A nanobody against a Fur family regulator from Phycicoccus

The starting design is a 125-residue nanobody (VHH) that sits across loop, helix and strand residues of its target, a Fur family ferric uptake transcriptional regulator from Phycicoccus. All structures and binding outcomes here are computed, and none has been measured.

Target sequence: MNPAVGYLTHLADQEGVTPIHNHEPSFWLRARLVDLHSRWNTGRMLTCRHVLTQPGGVFITALWLPEVMVCTSCAVDALRLPAAADLTCDRCSAPDPKTRAVAVDEQGVIVTFGLCPDCYRREMPA

Starting design: DVQLVESGGGLVQPGGSLRLSCAASGRTSSIYVTGWFRQAPGKAREFVVAIFDSGVALDAVSLEGRFTISRDNAKNTVYLQINSLRPEDTAVYYCASTGPSRNLRPMLPSYWAYWGQGTLVTVSS

Predicted complex (target, then binder):
């Protein structure tokens, strides 16, 4: 079992982060994931030291801080945004007080981002 | 506004250690991340290490662990400990800070709002 999938369940239960279980990402999300893979493969990532010492661990990156990847214990503190910035949709850039946190598993890395209701509907499977 | 003042640079021998300080003043509550860059003669300014206001430190994947960042919130001061110094570490070291923003690119100097004047580190026998 992929440990990142297990952690998505934890995020849903304990942190209110909605997992997107999607085998066919939208064009927008696919482009973000390609950028992530490119940065990782070319060494253009910043990490906490736990990422370097835990090669089988669960790691987290956020689309609002795309150069940074951290372990689960560092994520709450490292990926925190002020409340006003936290309510900005990562897809359309519009402020929306109903913006919700979502996450996907990308090959063992959890990618989290915020979506306003309209963008959320566009990213959810059927 | 935020003002940053570096100190602690100097001449050291290879294999030695040095601790740089970055004292922040002004609207320090607006600081989200503080970091260190360095600029060797004839080269572009490059990212070294950063620390969030929460205490989480970030390293570049390419670094060898010789650079350790820490912070003292009571003094509004961030430290850079450099161990096992090599001649190629000779550079002007700059402290920088910035507030929270979406799509921040910490490795790029243009994304940092506040800069110190720099402190020179020379590694020479």
């Amino acid at each position: 079992m992929n440990p990142a999938v297990g952690y998505l369940t934890h995020l849903a239960d304990q942190e209110g982060v909605t997992p997107i279980h999607n085998h066919e990402p939208s064009f927008w999300l696919r482009a973000r994931l390609v950028d992530l893979h490119s940065r990782w493969n070319t060494g253009r990532m910043l990490t906490c030291r736990h990422v370097l010492t835990q090669p089988g661990g669960v790691f987290i990156t956020a689309l609002w801080l795309p150069e940074v990847m951290v372990c689960t214990s560092c994520a709450v503190d490292a990926l925190r945004l002020p409340a006003a910035a936290d309510l900005t949709c990562d897809r359309c850039s519009a402020p929306d007080p109903k913006t919700r946190a979502v996450a996907v598993d990308e090959q063992g890395v959890i990618v989290t981002f915020g979506l306003c209701p309209d963008c959320y509907r566009r990213e959810m499977p059927a | 506004d935020v003002q940053l003042v570096e100190s602690g640079g100097g001449l050291v021998q290879p294999g030695g250690s040095l601790r740089l300080s970055c004292a922040a003043s002004g609207r320090t509550s607006s600081i989200y991340v503080t970091g260190w860059f360095r600029q060797a003669p004839g080269k572009a300014r490059e990212f070294v290490v950063a620390i969030f206001d929460s205490g989480v430190a970030l390293d570049a994947v390419s670094l060898e662990g010789r650079f350790t960042i820490s912070r003292d919130n009571a003094k509004n001061t961030v430290y850079l400990q450099i161990n096992s110094l090599r001649p190629e570490d000779t550079a002007v070291y700059y402290c920088a800070s910035t507030g929270p923003s979406r799509n921040l690119r910490p490795m790029l100097p243009s994304y940092w709002a506040y800069w110190g004047q720099g402190t020179l580190v020379t590694v020479s026998s």

Numbering is sequential along each chain and follows no antibody scheme. Target residues are labelled as such, and all others belong to the binder.

The loops CDR2 and CDR3 supply most of the interface. In CDR2, Leu58 lies against target Leu46 and Val68, while Asp59 forms a salt bridge with target Arg49. In CDR3, Arg102 pairs with target Asp90, and residues 103 to 107 follow the target loop from Trp64 to Glu67. Each step makes one or more swaps in the best design so far and is compared with it.

1. Ser101Ala leaves predicted binding to the target about where it was. This CDR3 serine has no stable partner, and alanine only grazes target Leu81, so the hydroxyl seems dispensable. A new salt bridge between binder Asp53 and target Arg80 brings no evident benefit, and the swap is not kept.

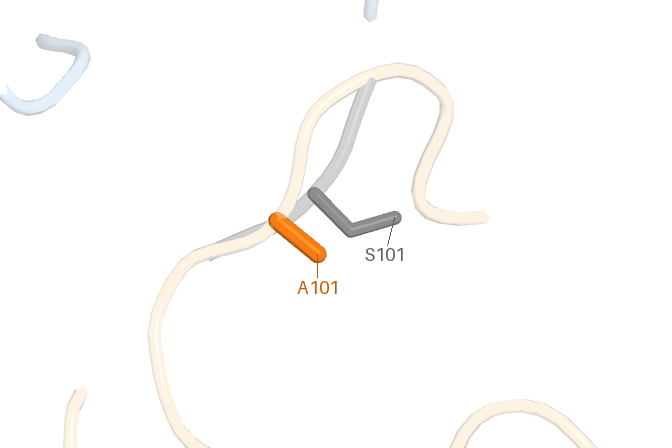
Ser101Ala, with no target residue near enough to draw; close-ups show the old side chain in gray, the new one in orange and target residues in blue. Each close-up shows one of several predicted models, with close polar atoms joined by dashes; the text goes by what most predictions agree on, which may be fewer bonds.

2. The predicted grip of the Ser54Ile + Leu104Asp variant loosens greatly. Beforehand, Ser54 in CDR2 meets target Asp77 and Leu104 in CDR3 meets target Leu65; afterwards, the binder cannot be placed reliably. A hydrophobic group beside an acid and a carboxylate beside a leucine are both plausible mismatches, but this step cannot separate them. Both swaps are dropped.

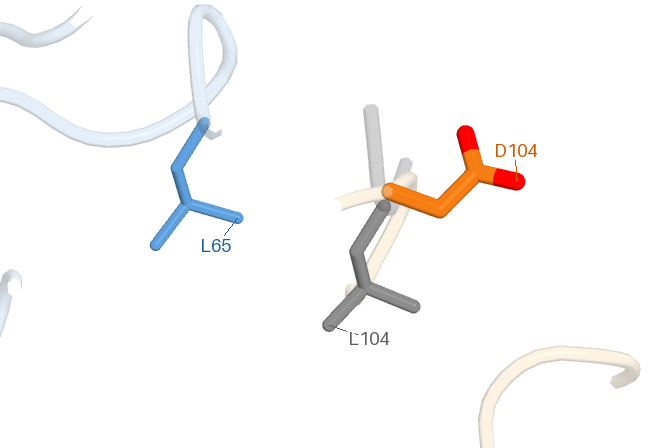
Leu104Asp, shown with target Leu65.

3. If Leu104Arg is made in this binder, predicted binding stays about level. The side chain gives up target Leu65, lies against target Trp64 and forms a salt bridge with target Asp90. Arginine's long aliphatic stem and charged tip may together replace what leucine offers. The starting design remains the best design so far.

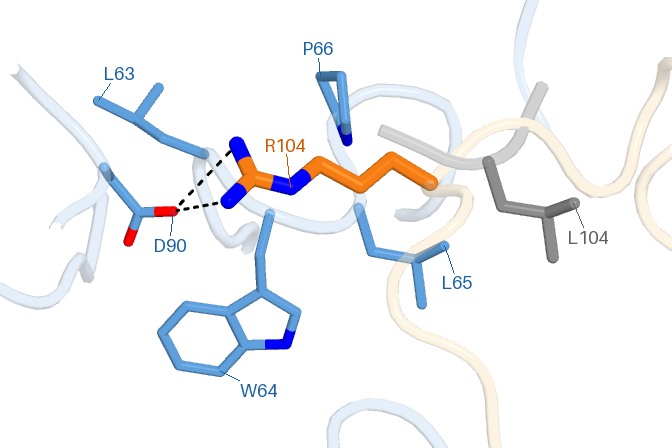
Leu104Arg among target Leu63, Trp64, Leu65, Pro66 and Asp90.

4. With Leu58Asn + Leu104Phe, the modelled hold on the target loosens sharply. The leucines originally touch target Leu46 and Val68 from CDR2 and target Leu65 from CDR3, whereas the variant has no dependable pose. A polar amide may suit the first patch poorly, or a rigid ring may crowd the second. Neither swap is kept.

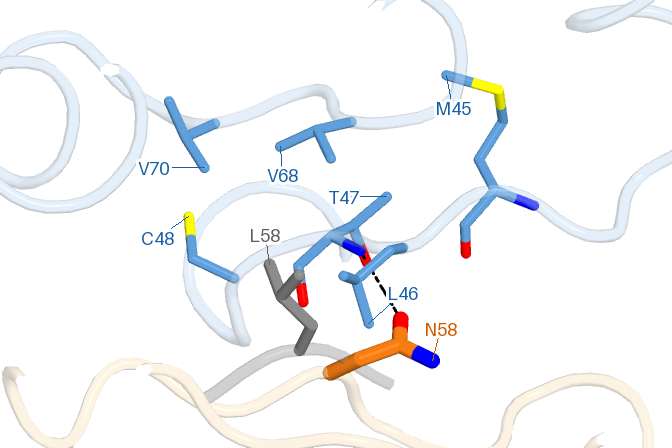
Leu58Asn, with target residues including Leu46, Thr47, Val68 and Val70.

5. Asn103Gly + Ala113Ser does not appreciably move computed binding. Glycine keeps the hydrogen bond that asparagine makes with target Trp64, since it joins the two backbones and needs no side chain. Position 113, also in CDR3, has no lasting target contact in either form. The pair is set aside.

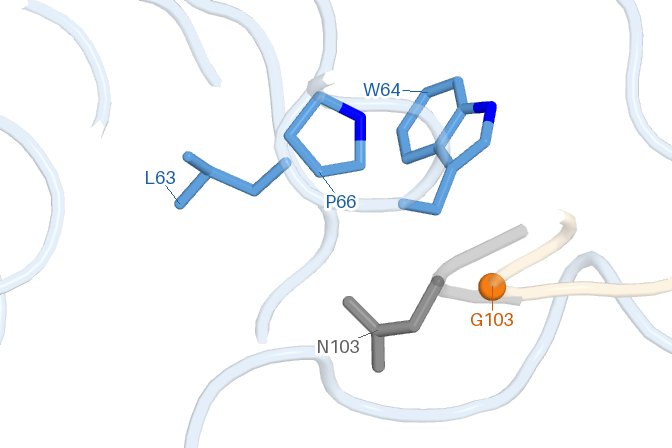
Asn103Gly beside target Leu63, Trp64 and Pro66.

6. The predicted grip of the Asn103Leu variant tightens. Where asparagine offers a backbone hydrogen bond, leucine rests against target Trp64 and Pro66, and the backbone bond to that tryptophan passes to binder Leu104. Covering two nonpolar rings plausibly explains the gain, perhaps helped by new salt bridges from Arg102 to target Asp86 and from Arg105 to target Glu67. This variant becomes the best design so far.

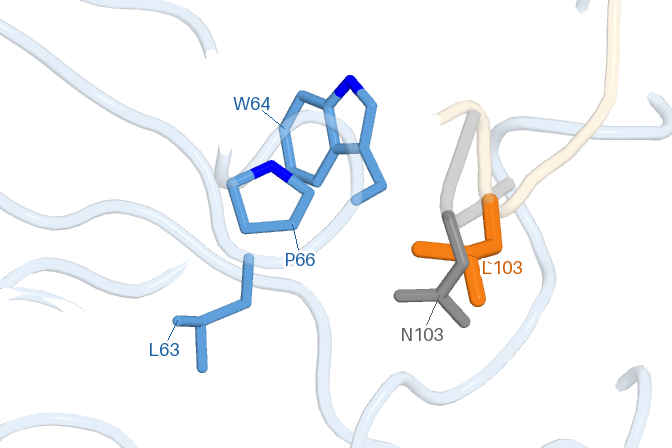
Asn103Leu beside target Leu63, Trp64 and Pro66.

7. If Met107Arg is added, predicted binding goes down. This CDR3 methionine touches target Arg44, Met45, Leu46 and Glu67. Arginine retains target Arg44 and Leu46 and hydrogen-bonds to the former's backbone, but loses the other two, while binder Leu103 and Leu104 lose their contacts with target Trp64. A positive charge beside target Arg44 may unsettle the loop. Methionine stays.

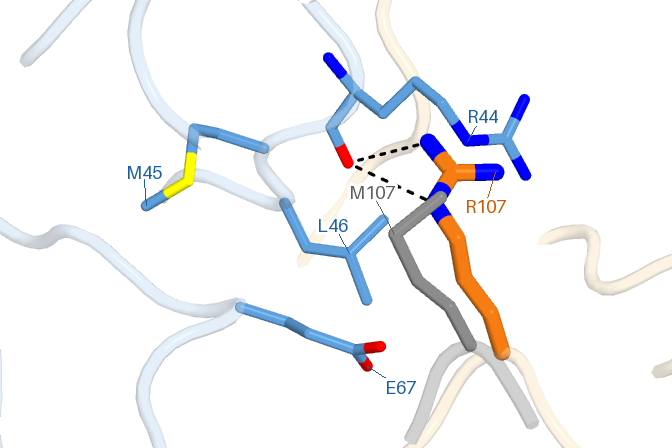
Met107Arg with target Arg44, Met45, Leu46 and Glu67.

8. With Leu58Gly + Arg102Tyr, the computed hold becomes far weaker. No trustworthy pose emerges, so only the former contacts can guide interpretation. Glycine removes the side chain covering target Leu46 and Val68, and tyrosine cannot reproduce arginine's salt bridges with target Asp86 and Asp90. Either loss could be responsible, and both swaps are discarded.

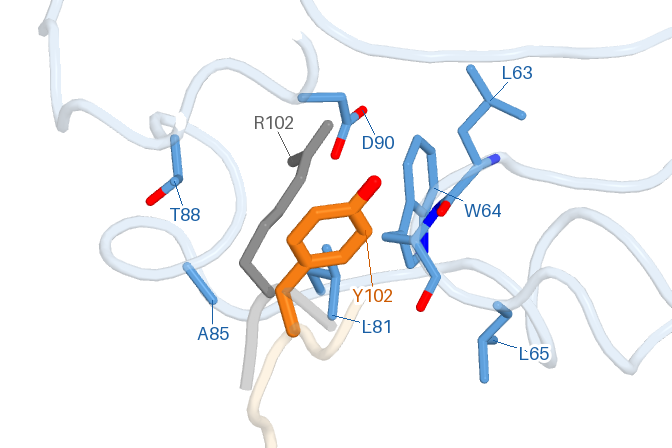
Arg102Tyr laid onto the earlier design's pose, with target residues including Trp64, Leu81, Thr88 and Asp90.

9. Leu104Ile is predicted to impair binding. Isoleucine preserves both the backbone bond with target Trp64 and the contact with target Leu65, although binder Pro106 no longer rests on target Glu67. Branching nearer the backbone may disturb the loop, but the contacts do not clearly explain the decline. Leucine is retained.

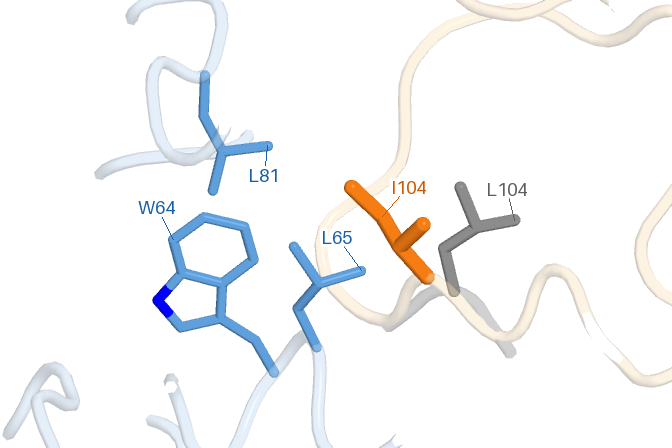
Leu104Ile with target Trp64, Leu65 and Leu81.

10. The modelled grip of the Met107Gly variant neither tightens nor loosens appreciably. Methionine's broad contact shrinks to a brush with target Leu46, and the binder shifts: Tyr32 and Ser54 gain hydrogen bonds to target Asp77, and Leu58 reaches target Thr47. These gains may offset the losses, suggesting that methionine is not essential. The swap is not carried forward.

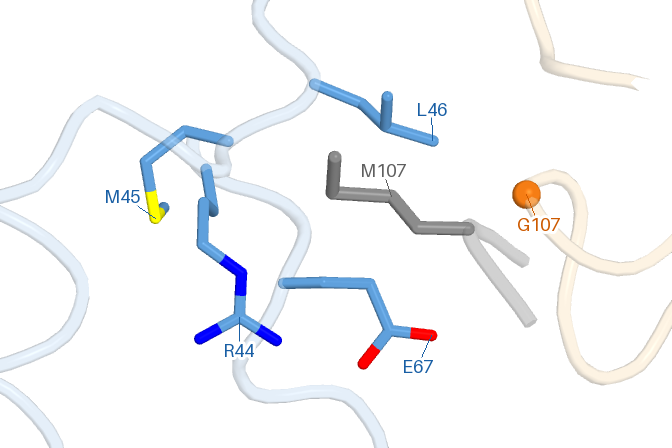
Met107Gly with target Arg44, Met45, Leu46 and Glu67.

11. If Val56Ile + Ser101Phe is made, predicted binding falls steeply. In CDR2, position 56 keeps target Cys74 but exchanges target Ala78 for target Asp77 on the same helix. Phenylalanine only skims target Arg80, much as serine skims target Leu81 and Ala85, while binder Tyr32, Pro100 and Arg102 lose contacts along target residues 80 to 82. Extra bulk at either site may displace neighbouring residues. Neither swap is kept.

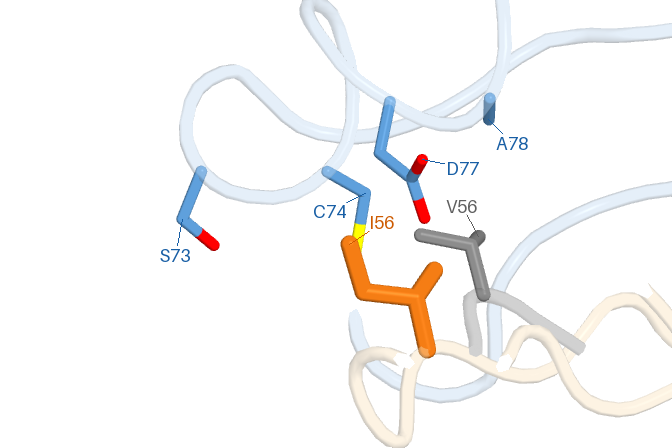
Val56Ile facing target Ser73, Cys74, Asp77 and Ala78.

12. With Ser54Ile alone, the predicted hold loosens. Isoleucine still meets target Asp77, but Val56 loses target Ala78, and Arg102 loses hydrogen bonds to the backbone of target Asp86 and Thr88. A small polar residue probably fits better beside this acid. Serine stays, and the result suggests that this swap contributes to the decline in step 2.

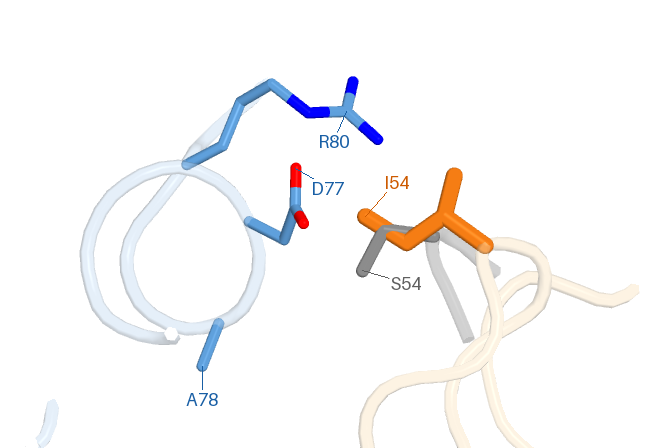
Ser54Ile facing target Asp77, Ala78 and Arg80.

13. Val56Leu + Leu58Pro severely impairs computed binding. The original residues cover target Cys74 and Ala78 and target Leu46 and Val68, respectively, but the variant's placement is uncertain. Proline could distort the CDR2 backbone, or leucine could crowd the target helix. The pair is dropped without either being singled out.

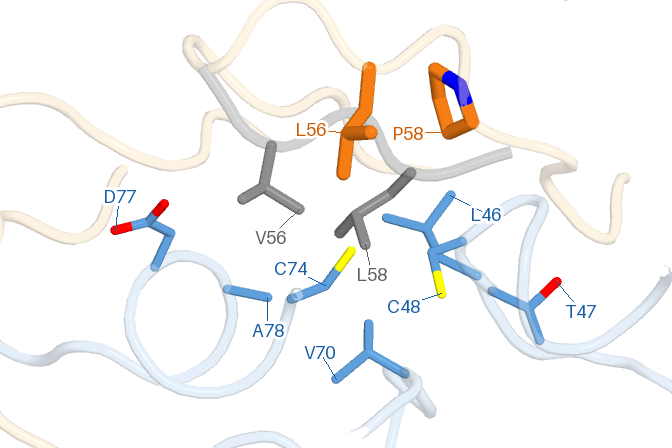
Val56Leu + Leu58Pro, with target residues including Leu46, Thr47, Cys74 and Ala78.

14. The predicted grip of the Leu103Tyr + Pro106Leu variant is essentially unchanged. Tyrosine gives up target Pro66, keeps target Trp64, bonds with its backbone and adds a hydrogen bond to target Asp90. Leu106 keeps target Leu46 and gains a backbone hydrogen bond to target Glu67. However, binder positions 104 and 106 both lose target Leu65, so gains and losses may cancel. The Asn103Leu variant remains the best design so far.

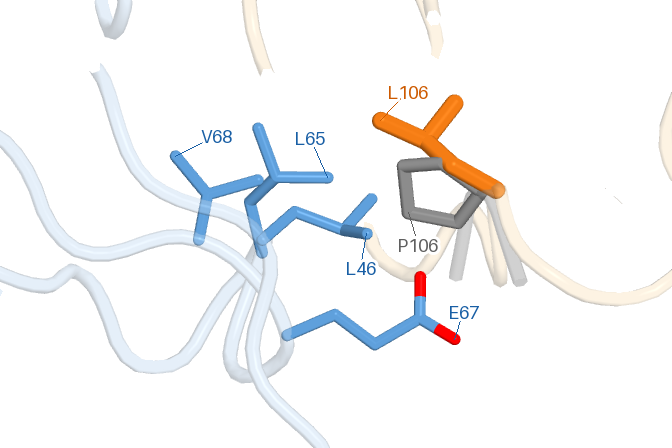
Pro106Leu with target Leu46, Leu65, Glu67 and Val68.

15. If Arg105Leu + Pro106Leu is made, predicted binding goes up. Leu105 still lies against target Pro66 and Glu67; it forfeits a salt bridge with the latter but removes a positive charge near target Arg39. Leu106 keeps target Leu46 and Leu65, and its backbone, which has the amide hydrogen that proline lacks, bonds to target Glu67. Reduced repulsion and the new bond may both help, though neither swap is tested alone. Both are carried forward.

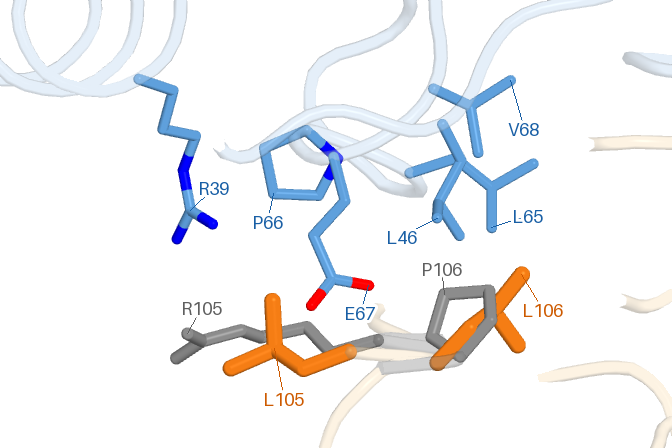
Arg105Leu + Pro106Leu, with target residues including Arg39, Leu46, Leu65, Pro66 and Glu67.

16. With Ala57Pro, the modelled hold tightens. Both residues make only marginal contact with target Thr47 and Cys48, so direct contacts do not explain the gain. Proline may stiffen CDR2 in a favorable shape. Elsewhere, Asp53 gains a salt bridge with target Arg80, and Tyr32 in CDR1 settles against target Trp64 and Arg80. The swap is kept.

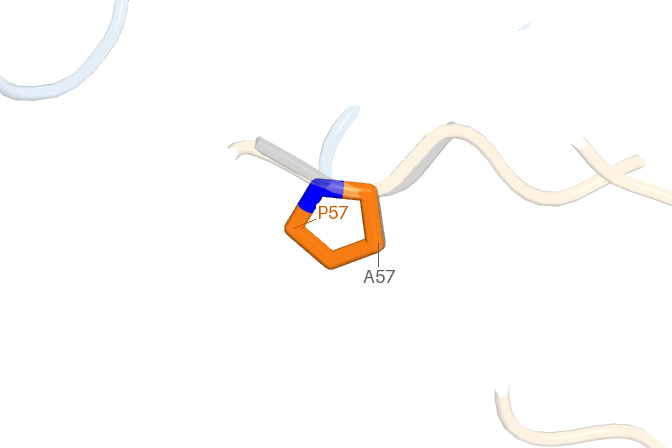
Ala57Pro, with no target residue near enough to draw.

The best design overall carries Ala57Pro + Asn103Leu + Arg105Leu + Pro106Leu. It is predicted to bind far better than the starting design, and its interface is modelled with confidence.

Final design: DVQLVESGGGLVQPGGSLRLSCAASGRTSSIYVTGWFRQAPGKAREFVVAIFDSGVPLDAVSLEGRFTISRDNAKNTVYLQINSLRPEDTAVYYCASTGPSRLLLLMLPSYWAYWGQGTLVTVSS

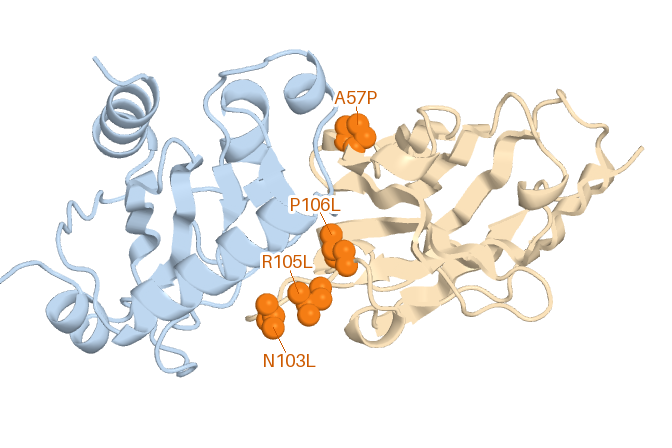
The whole final complex, with the target in pale blue, the binder in pale orange and the side chains that differ from the start as orange spheres.

The predictions favor a nonpolar CDR3 segment, with leucines at 103 to 106 covering target Leu46 and Trp64 to Glu67, secured by backbone hydrogen bonds. In CDR2 they favor a small polar Ser54 and Pro57, alongside Val56 and Leu58 on nonpolar target side chains. Asp53 and Asp59 pair with target Arg80 and Arg49, respectively. Arg102 remains against target Thr88 and Ser93, although its earlier salt bridges are absent from the final model.

Isoleucine at 54 or 104 and arginine at 107 each weaken predicted binding, whereas alanine at 101, arginine at 104 and glycine at 107 are tolerated. Every variant that changes Val56, Leu58 or Arg102 fares far worse, but always with a second swap present. On that qualified evidence, the predictions favor leaving those three residues in place.